Interviewer: What is the target, and where does the binder sit on it?

Designer: It is a single-stranded DNA-binding protein from leotiomyceta fungi, or possibly one domain of it. The binder, a nanobody, covers several strands and an adjoining loop. Every structure and binding outcome here is computed rather than measured.

Interviewer: The target sequence is: MTLVGRLGADPELTDTGKGQVIKYVVGTSYGPKENRQTSWFRVASFAPEGSPQRDLVMGLTKGTLVYLEGDATMRTYEDSDGKKQSSLSLVQTKVEVLKRPQPKEEEIAPEAANA

The starting nanobody, our first baseline, is: EVQLVESGGGLVQTGGSLRLSCTASGSISSFLLMGWYRQVPGTQYELVAGILRSGTTNYEDSVKGRFTISRDNAKNTLYLQMNSLKPEDTGMYYCAGLSFDDDDLSWGQGTQVTVSS

Predicted complex (target, then binder):
Amino acid sequence: MTLVGRLGADPELTDTGKGQVIKYVVGTSYGPKENRQTSWFRVASFAPEGSPQRDLVMGLTKGTLVYLEGDATMRTYEDSDGKKQSSLSLVQTKVEVLKRPQPKEEEIAPEAANA
Amino acid sequence: EVQLVESGGGLVQTGGSLRLSCTASGSISSFLLMGWYRQVPGTQYELVAGILRSGTTNYEDSVKGRFTISRDNAKNTLYLQMNSLKPEDTGMYYCAGLSFDDDDLSWGQGTQVTVSS
């Protein structure tokens, strides 16, 4: 499965006791204005510590636009209303940065406004 | 904003071929990504084929070996050569691209491909 979309939040590193996994979400917005569809995908990366791939994934930030390839898995769960739901989860096989958002210092209020 | 206009869709029999074209209002050499998406009514959009600025291509598994994406920078045109067409290839095909100056993908209006059995 191949996606083009933006990160919904900074990636989170999780230690599973058998290894580490980096989890993030990617939102897609596909189609012309009149028929645009938005979908969210949960993504897991198992890139080993110290690898360049690990550094690339941990360097992703909220709003980064990526080209993502992953292996898809459907998960079934119950939502807060007790209804059975299905969600698509991806195991990352490839990620490339297409466009980064503005620098984080702009997200933390400019120093000019405080000076 | 870059405008994209698709052409080349139509009705074709199973096993036939079509070549889709997508002409951009601006230079396609500056696009970070271009691609062809398709939608069968009532389903989600699917990235059929993509080409990155580097020239690296990617294809959806069901079209590998049958479809070829290419671009001609001199003509500002993206192509999709579609061979050995099957009824499941029926859908509306959209050209999409991410220009360096844009924050989001630009989309064309779509061209219909119908494959009869």
């Amino acid at each position: 499965m191949t996606l083009v979309g933006r990160l919904g939040a900074d990636p989170e590193l999780t230690d599973t006791g058998k290894g580490q996994v980096i989890k993030y979400v990617v939102g897609t917005s596909y189609g012309p204005k009149e028929n645009r569809q938005t979908s969210w995908f949960r993504v897991a990366s198992f890139a080993p510590e110290g690898s360049p791939q690990r550094d690339l994934v941990m360097g992703l930030t909220k709003g980064t636009l990526v080209y993502l390839e992953g292996d898809a898995t459907m998960r079934t769960y119950e939502d807060s209303d007790g209804k059975k739901q299905s969600s698509l989860s991806l195991v990352q096989t490839k990620v490339e940065v297409l466009k980064r958002p503005q620098p984080k210092e702009e997200e933390i209020a400019p120093e000019a406004a405080n000076a | 904003e870059v405008q994209l206009v698709e052409s080349g869709g139509g009705l074709v029999q199973t096993g036939g071929s079509l070549r889709l074209s997508c002409t951009a209002s601006g230079s396609i050499s500056s696009f970070l990504l271009m691609g062809w998406y398709r939608q069968v009514p009532g389903t989600q959009y699917e990235l059929v084929a993509g080409i990155l600025r580097s020239g690296t291509t990617n294809y959806e598994d069901s079209v590998k070996g049958r479809f070829t994406i290419s671009r001609d920078n001199a003509k500002n045109t993206l192509y999709l050569q579609m061979n050995s067409l099957k009824p499941e290839d029926t859908g509306m095909y959209y050209c999409a691209g991410l220009s360096f100056d844009d924050d989001d993908l630009s989309w064309g209006q779509g061209t219909q491909v119908t494959v009869s059995s």

Numbering runs sequentially along each chain, with no antibody scheme, and all mutations are in the binder. Is the mutant with Leu32 to Ile and Thr57 to Ala a stronger or a weaker candidate?

Designer: Weaker, by prediction. Leu32 in CDR1 only grazes target Leu98, and Thr57 in CDR2 has no consistent partner. The mutant cannot be placed reliably on the target, so contacts don't explain the loss.

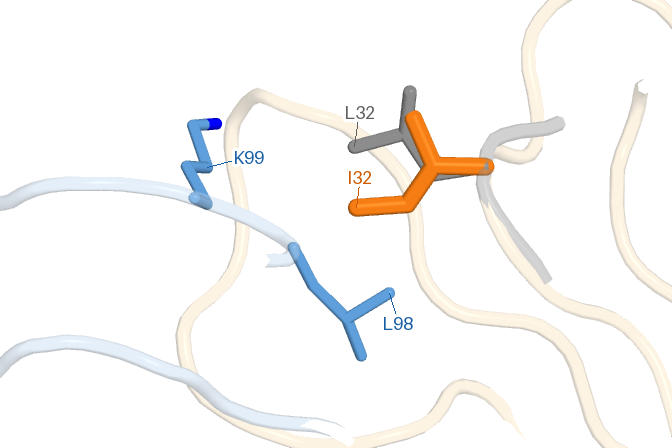
Leu32 to Ile is overlaid on the baseline pose near target Leu98 and Lys99, with the old side chain gray, the new one orange and target residues blue. Here and below, any dashes link polar atoms that lie close in one sampled model; the description keeps to bonds found in a majority of the models.

Interviewer: Would Leu32 to Asn with Leu105 to Ser mature affinity?

Designer: No, predicted affinity erodes. Leu105 in CDR3 rests against target Val4, a hydrophobic contact that a small, polar serine would probably give up. The mutant's placement is uncertain, though, and Asn32 may share the blame.

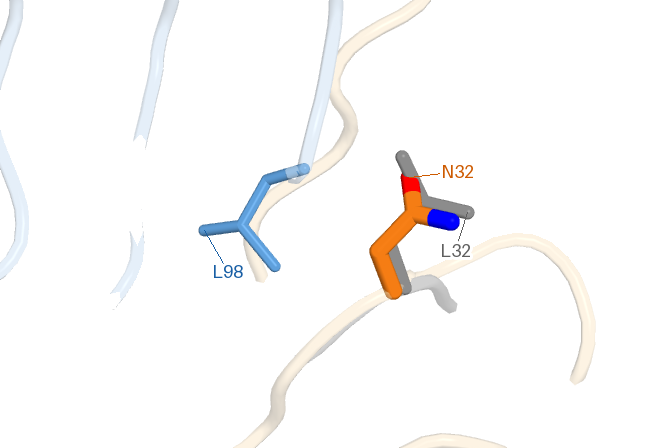
Leu32 to Asn is overlaid on the baseline pose beside target Leu98.

Interviewer: Does Leu52 to Phe with Phe100 to Gln make a weaker binder?

Designer: No, a far stronger one in the model, and it becomes the baseline. In CDR2, Leu52 lies against target Tyr67, while the larger phenylalanine also reaches Glu96 and Leu98. In CDR3, residue 100 keeps its backbone hydrogen bond to target Lys99. Binder Leu33 loosens from target Val4 and Tyr67, and binder Tyr45 loses a backbone bond to target Gln37. The ring's wider coverage plausibly helps, but either mutation could contribute.

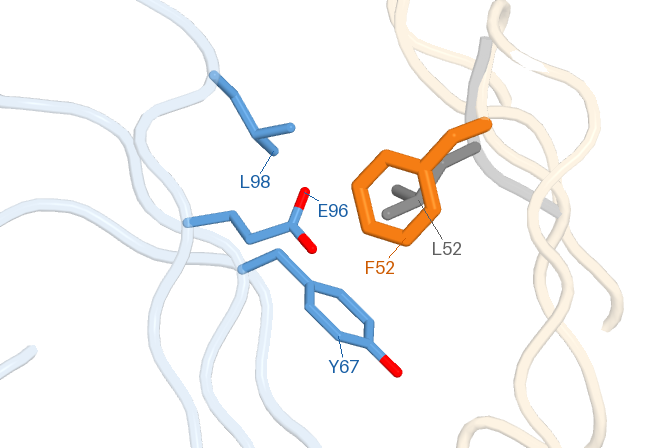
Leu52 to Phe is shown with target Tyr67, Glu96 and Leu98.

Interviewer: Is Asn58 to Arg worth pursuing?

Designer: Not for binding, which is predicted to stay about the same, so the baseline stands. Asn58 in CDR2 hydrogen-bonds to target Tyr67 and Glu69. Arginine still leans on Tyr67 and forms salt bridges with Glu69 and Glu96, but it nears the target's positive Lys94, and binder Leu47 loses contact with target Thr2. The gains and costs may cancel.

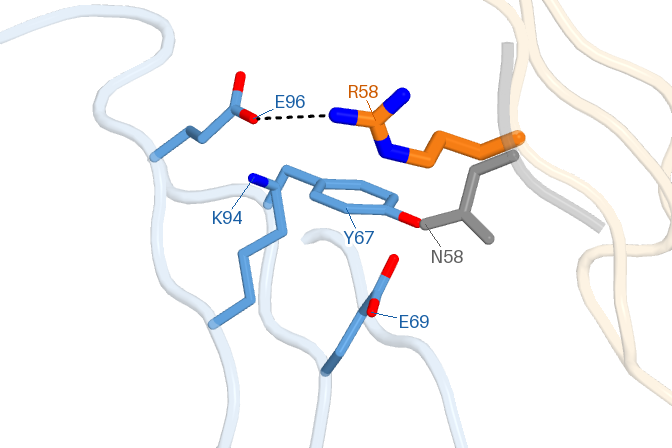
Asn58 to Arg is shown with target Tyr67, Glu69, Lys94 and Glu96.

Interviewer: Which direction does binding move with Asp102 to Leu?

Designer: Sharply downward, by prediction. This CDR3 position keeps its backbone bond to target Lys99, but framework residues Gln39 and Thr43 lose hydrogen bonds to target Asn35 and Gln37. A negative side chain may suit the lysine's surroundings better than a greasy one.

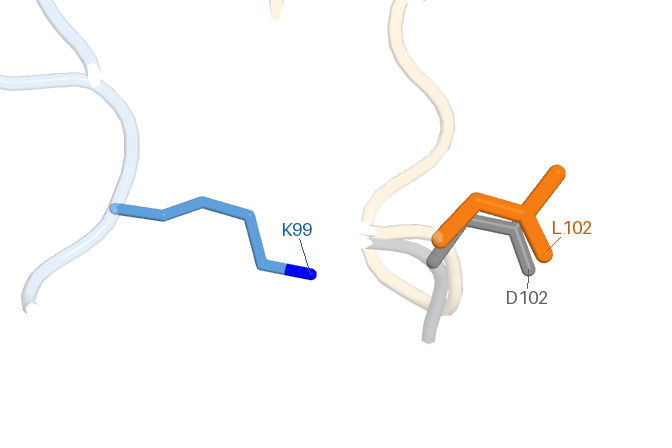
Asp102 to Leu is shown with target Lys99.

Interviewer: Does Asn58 to Leu with Asp101 to Leu give a stronger or a weaker candidate?

Designer: A far weaker one, the model suggests. Leucine cannot reproduce Asn58's hydrogen bonds to target Tyr67 and Glu69, and replacing Asp101 removes a CDR3 charge that just brushes target Lys99. Either could matter, but there is no dependable bound structure to consult.

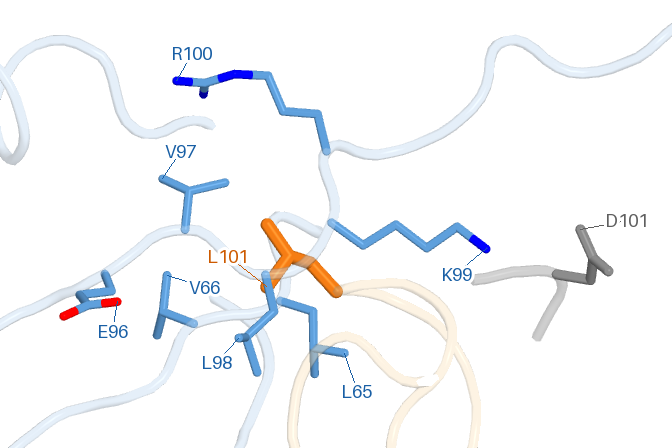
Asp101 to Leu is overlaid on the baseline pose with target Leu65, Val66 and Glu96 through Arg100.

Interviewer: Would Phe52 to Leu with Gln100 to Tyr count as affinity maturation?

Designer: No, computed affinity erodes badly. Leu52 keeps target Tyr67 but no longer reaches Glu96 or Leu98, while Tyr100 retains the backbone bond to target Lys99. Binder Leu33 settles back against target Val4 and Tyr67. This resembles the starting design, with leucine at 52 and an aromatic at 100, and seems to undo the earlier gain.

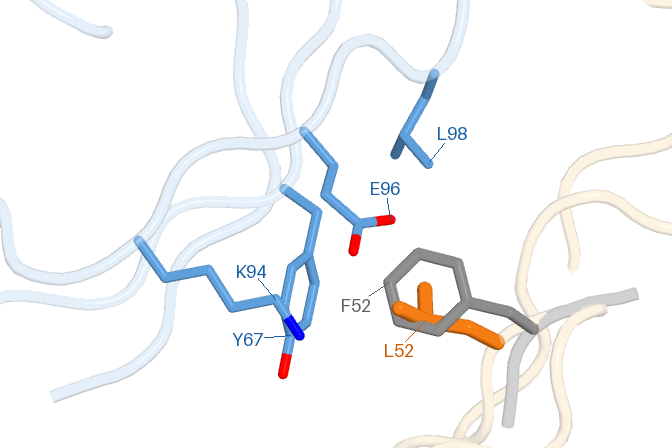
Phe52 to Leu is shown with target Tyr67, Lys94, Glu96 and Leu98.

Interviewer: Does Leu33 to His weaken the binder?

Designer: No, it is predicted to bind far more strongly, and this is the new baseline. Leu33 in CDR1 only skims target Val4, Tyr67 and Leu98, whereas histidine sits against Leu98. Framework Leu47 also gains a backbone bond to target Thr2 and contacts with Leu3 and Tyr67, although binder Asn58 loses its bond to that tyrosine. The flat ring may let this whole face seat better.

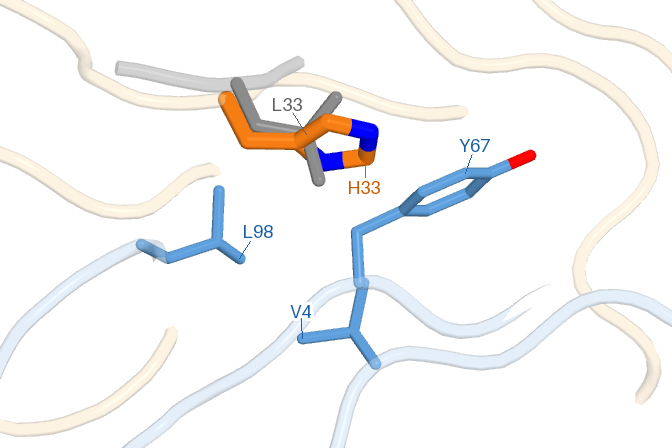
Leu33 to His is shown with target Val4, Tyr67 and Leu98.

Interviewer: Is the Asn58 to Gly mutant worth pursuing?

Designer: Not for binding, which is essentially unchanged in the model, so it isn't kept. Glycine gives up the hydrogen bond to target Glu69 and most contact with Tyr67, while binder His33 picks up that tyrosine. The asparagine side chain looks dispensable.

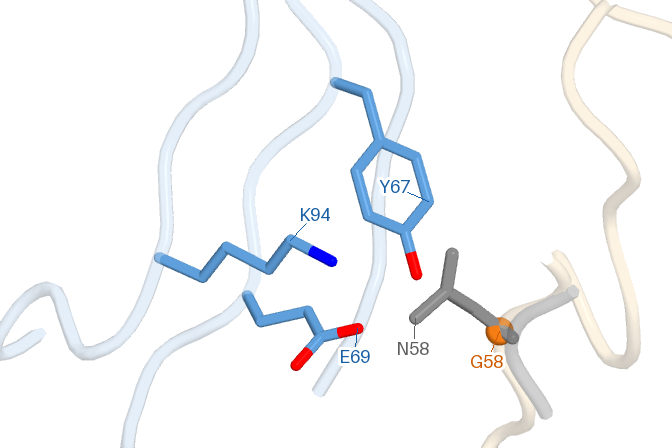
Asn58 to Gly is shown with target Tyr67, Glu69 and Lys94.

Interviewer: Which way does binding go with Asp102 to Gly and Asp103 to Glu?

Designer: Steeply downward, as computed. In the baseline, Asp102 has a backbone bond to target Lys99, while Asp103 has a salt bridge to that lysine and a backbone bond to target Arg6. In the mutant, Gly102 bonds to Arg6 instead and Glu103 hardly reaches it, so neither holds Lys99. Framework hydrogen bonds to target Asn35 and Gln37 are also lost. Keeping the charge at 103 is apparently not enough, perhaps because the longer side chain or the flexible glycine reshapes the loop.

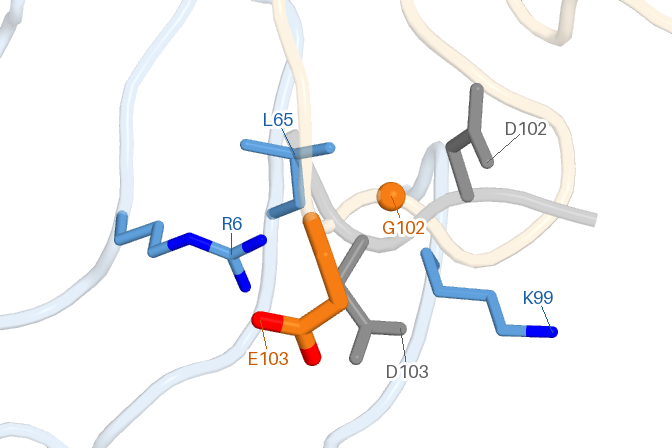
Asp102 to Gly and Asp103 to Glu are shown with target Arg6, Leu65 and Lys99.

Interviewer: Is Gln100 to Phe a stronger or a weaker candidate?

Designer: Weaker, by prediction. The backbone bond to target Lys99 survives, and binder Leu105 even gains contact with target Tyr30, so the contacts offer no explanation. This single reversal does suggest that glutamine contributes to the earlier paired gain.

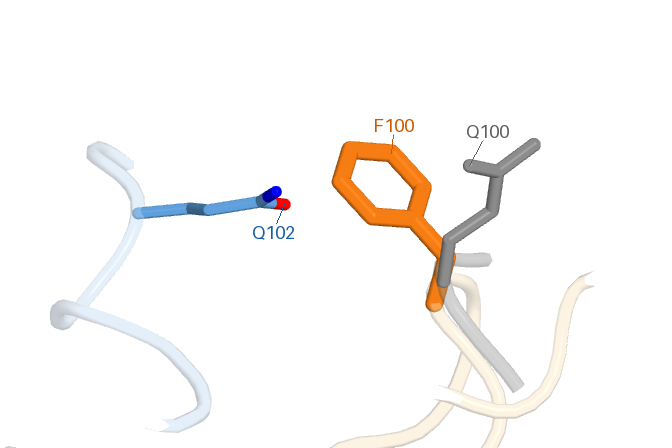
Gln100 to Phe is shown with target Gln102.

Interviewer: Would Asn58 to Gly with Tyr59 to Pro mature affinity?

Designer: Yes, predicted affinity improves, and both enter the baseline. Tyr59 in CDR2 scarcely meets target Thr2, whereas proline nestles against it, though binder Leu47 loses its backbone bond there. Gly58 again withdraws from target Tyr67 and Glu69 as His33 takes up the tyrosine. Since glycine alone is neutral, proline probably supplies the gain, perhaps helped by its flexible neighbor.

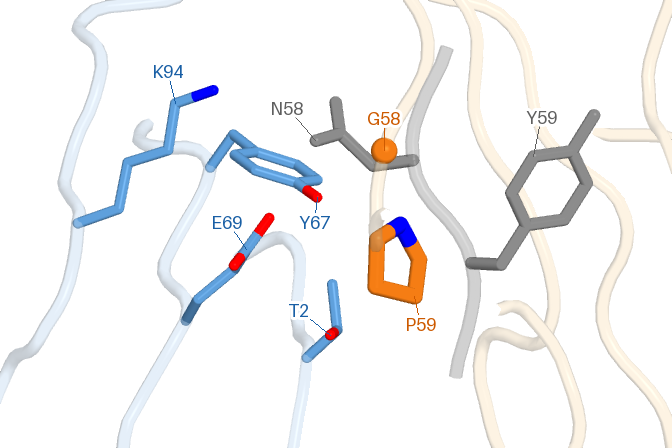
Asn58 to Gly and Tyr59 to Pro are shown with target Thr2, Tyr67, Glu69 and Lys94.

Interviewer: Does Phe52 to Met with Asp104 to Tyr make a weaker binder?

Designer: Yes, weaker in the model. Methionine keeps target Tyr67 and Leu98 but loses Glu96, and binder His33 shifts from target Tyr67 to Val4. In CDR3, uncharged tyrosine forfeits Asp104's salt bridge to target Arg6. Either mutation could be responsible.

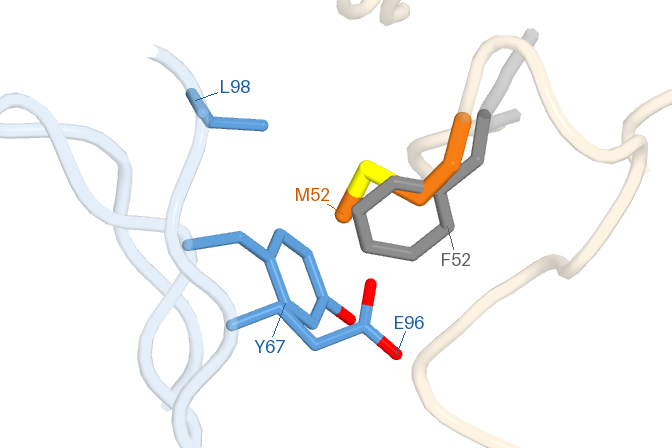
Phe52 to Met is shown with target Tyr67, Glu96 and Leu98.

Interviewer: Is Phe52 to Leu worth pursuing alongside the binder's own Leu98 to Ile?

Designer: No, it is expected to bind worse. Both positions keep their partners: target Tyr67, Glu96 and Leu98 for residue 52, and target Leu65 for residue 98 in CDR3. However, binder His33 trades target Tyr67 and Leu98 for Val4, and binder Gln39 loses its bond to target Asn35. The altered shapes may disturb how other residues fit.

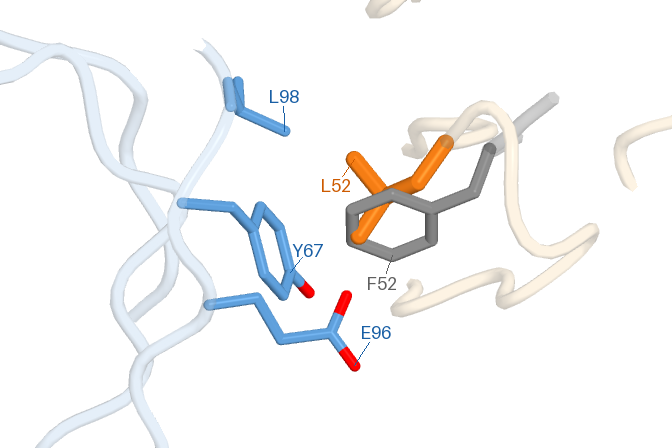
Phe52 to Leu is shown with target Tyr67, Glu96 and Leu98.

Interviewer: Where does binding move with Gly58 to Asn and Leu105 to Ile?

Designer: Downward, by prediction. Asn58 regains target Tyr67 and Glu69, but binder His33 loses that tyrosine and Pro59 loses target Thr2. Residue 105 moves from target Val4 to Leu65. Asparagine may sit poorly beside proline, or isoleucine's branching may suit Val4 less well.

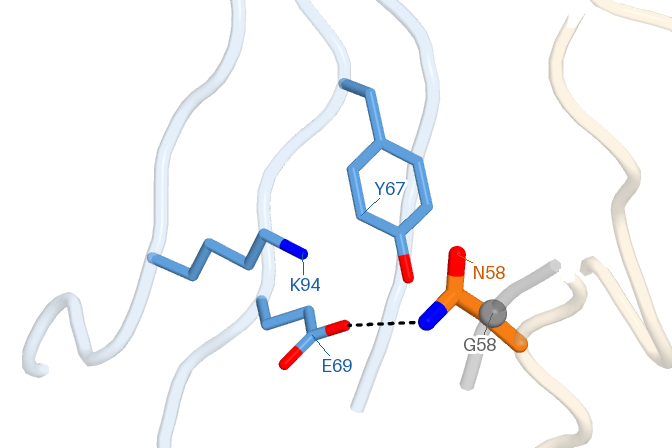
Gly58 to Asn is shown with target Tyr67, Glu69 and Lys94.

Interviewer: Is His33 to Leu with Asp102 to Tyr a stronger or a weaker candidate?

Designer: Far weaker, as modelled. Leu33 keeps target Leu98 but not Tyr67, Tyr102 retains the backbone bond to target Lys99, and binder Leu105 comes off target Val4. Earlier single mutations favor histidine at 33 and aspartate at 102 over leucine, so both replacements may hurt.

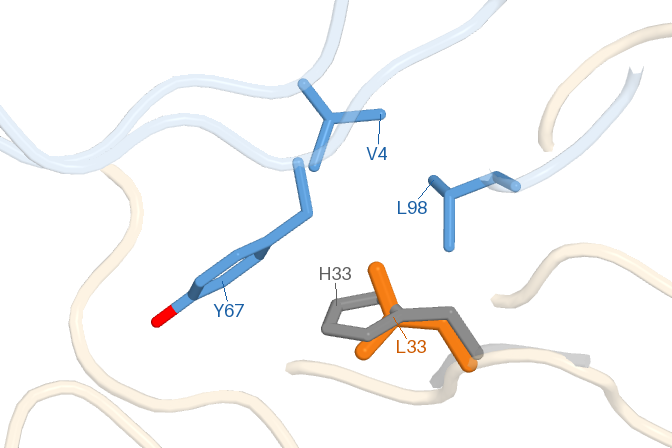
His33 to Leu is shown with target Val4, Tyr67 and Leu98.

Interviewer: Which design comes out best overall?

Designer: The one carrying Leu33 to His, Leu52 to Phe, Asn58 to Gly, Tyr59 to Pro and Phe100 to Gln. It is predicted to bind far better than the start, with a confidently modelled interface.

Its sequence is: EVQLVESGGGLVQTGGSLRLSCTASGSISSFLHMGWYRQVPGTQYELVAGIFRSGTTGPEDSVKGRFTISRDNAKNTLYLQMNSLKPEDTGMYYCAGLSQDDDDLSWGQGTQVTVSS

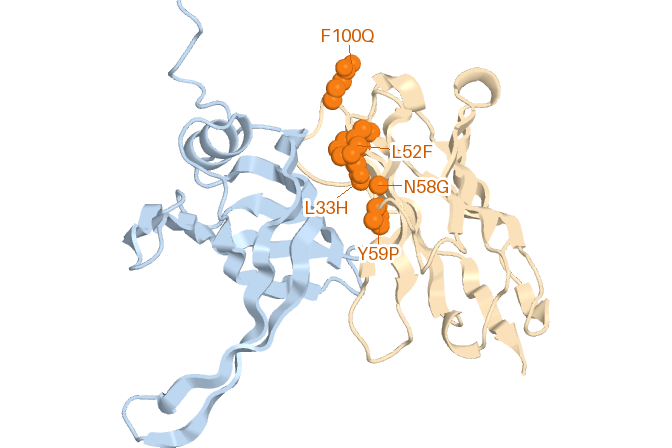
The final complex is shown with the target pale blue, the binder pale orange and side chains that differ from the start as orange spheres.

Interviewer: So what does this target want from a binder?

Designer: The predictions favor rings, His33 and Phe52, over target Tyr67 and Leu98, although Phe52 is never changed alone. They also favor Pro59 against target Thr2, with glycine beside it. Extra salt bridges from position 58 bring no clear benefit.

In CDR3, they favor glutamine over an aromatic at 100, and aspartates at 102 to 104 facing target Arg6 and Lys99. Leucines at 98 and 105 cover the target's hydrophobic Leu65 and Val4. Framework Tyr37, Tyr45, Tyr94 and Trp107 enclose target Tyr30 through Pro32, while Gln39 and Thr43 add hydrogen bonds and Leu47 meets target Thr2 and Leu3, though no mutant tests these positions.

Above all, the predictions argue against disturbing the acidic stretch of CDR3. Every mutant that replaces Asp102 fares far worse, even when its backbone bond to target Lys99 survives.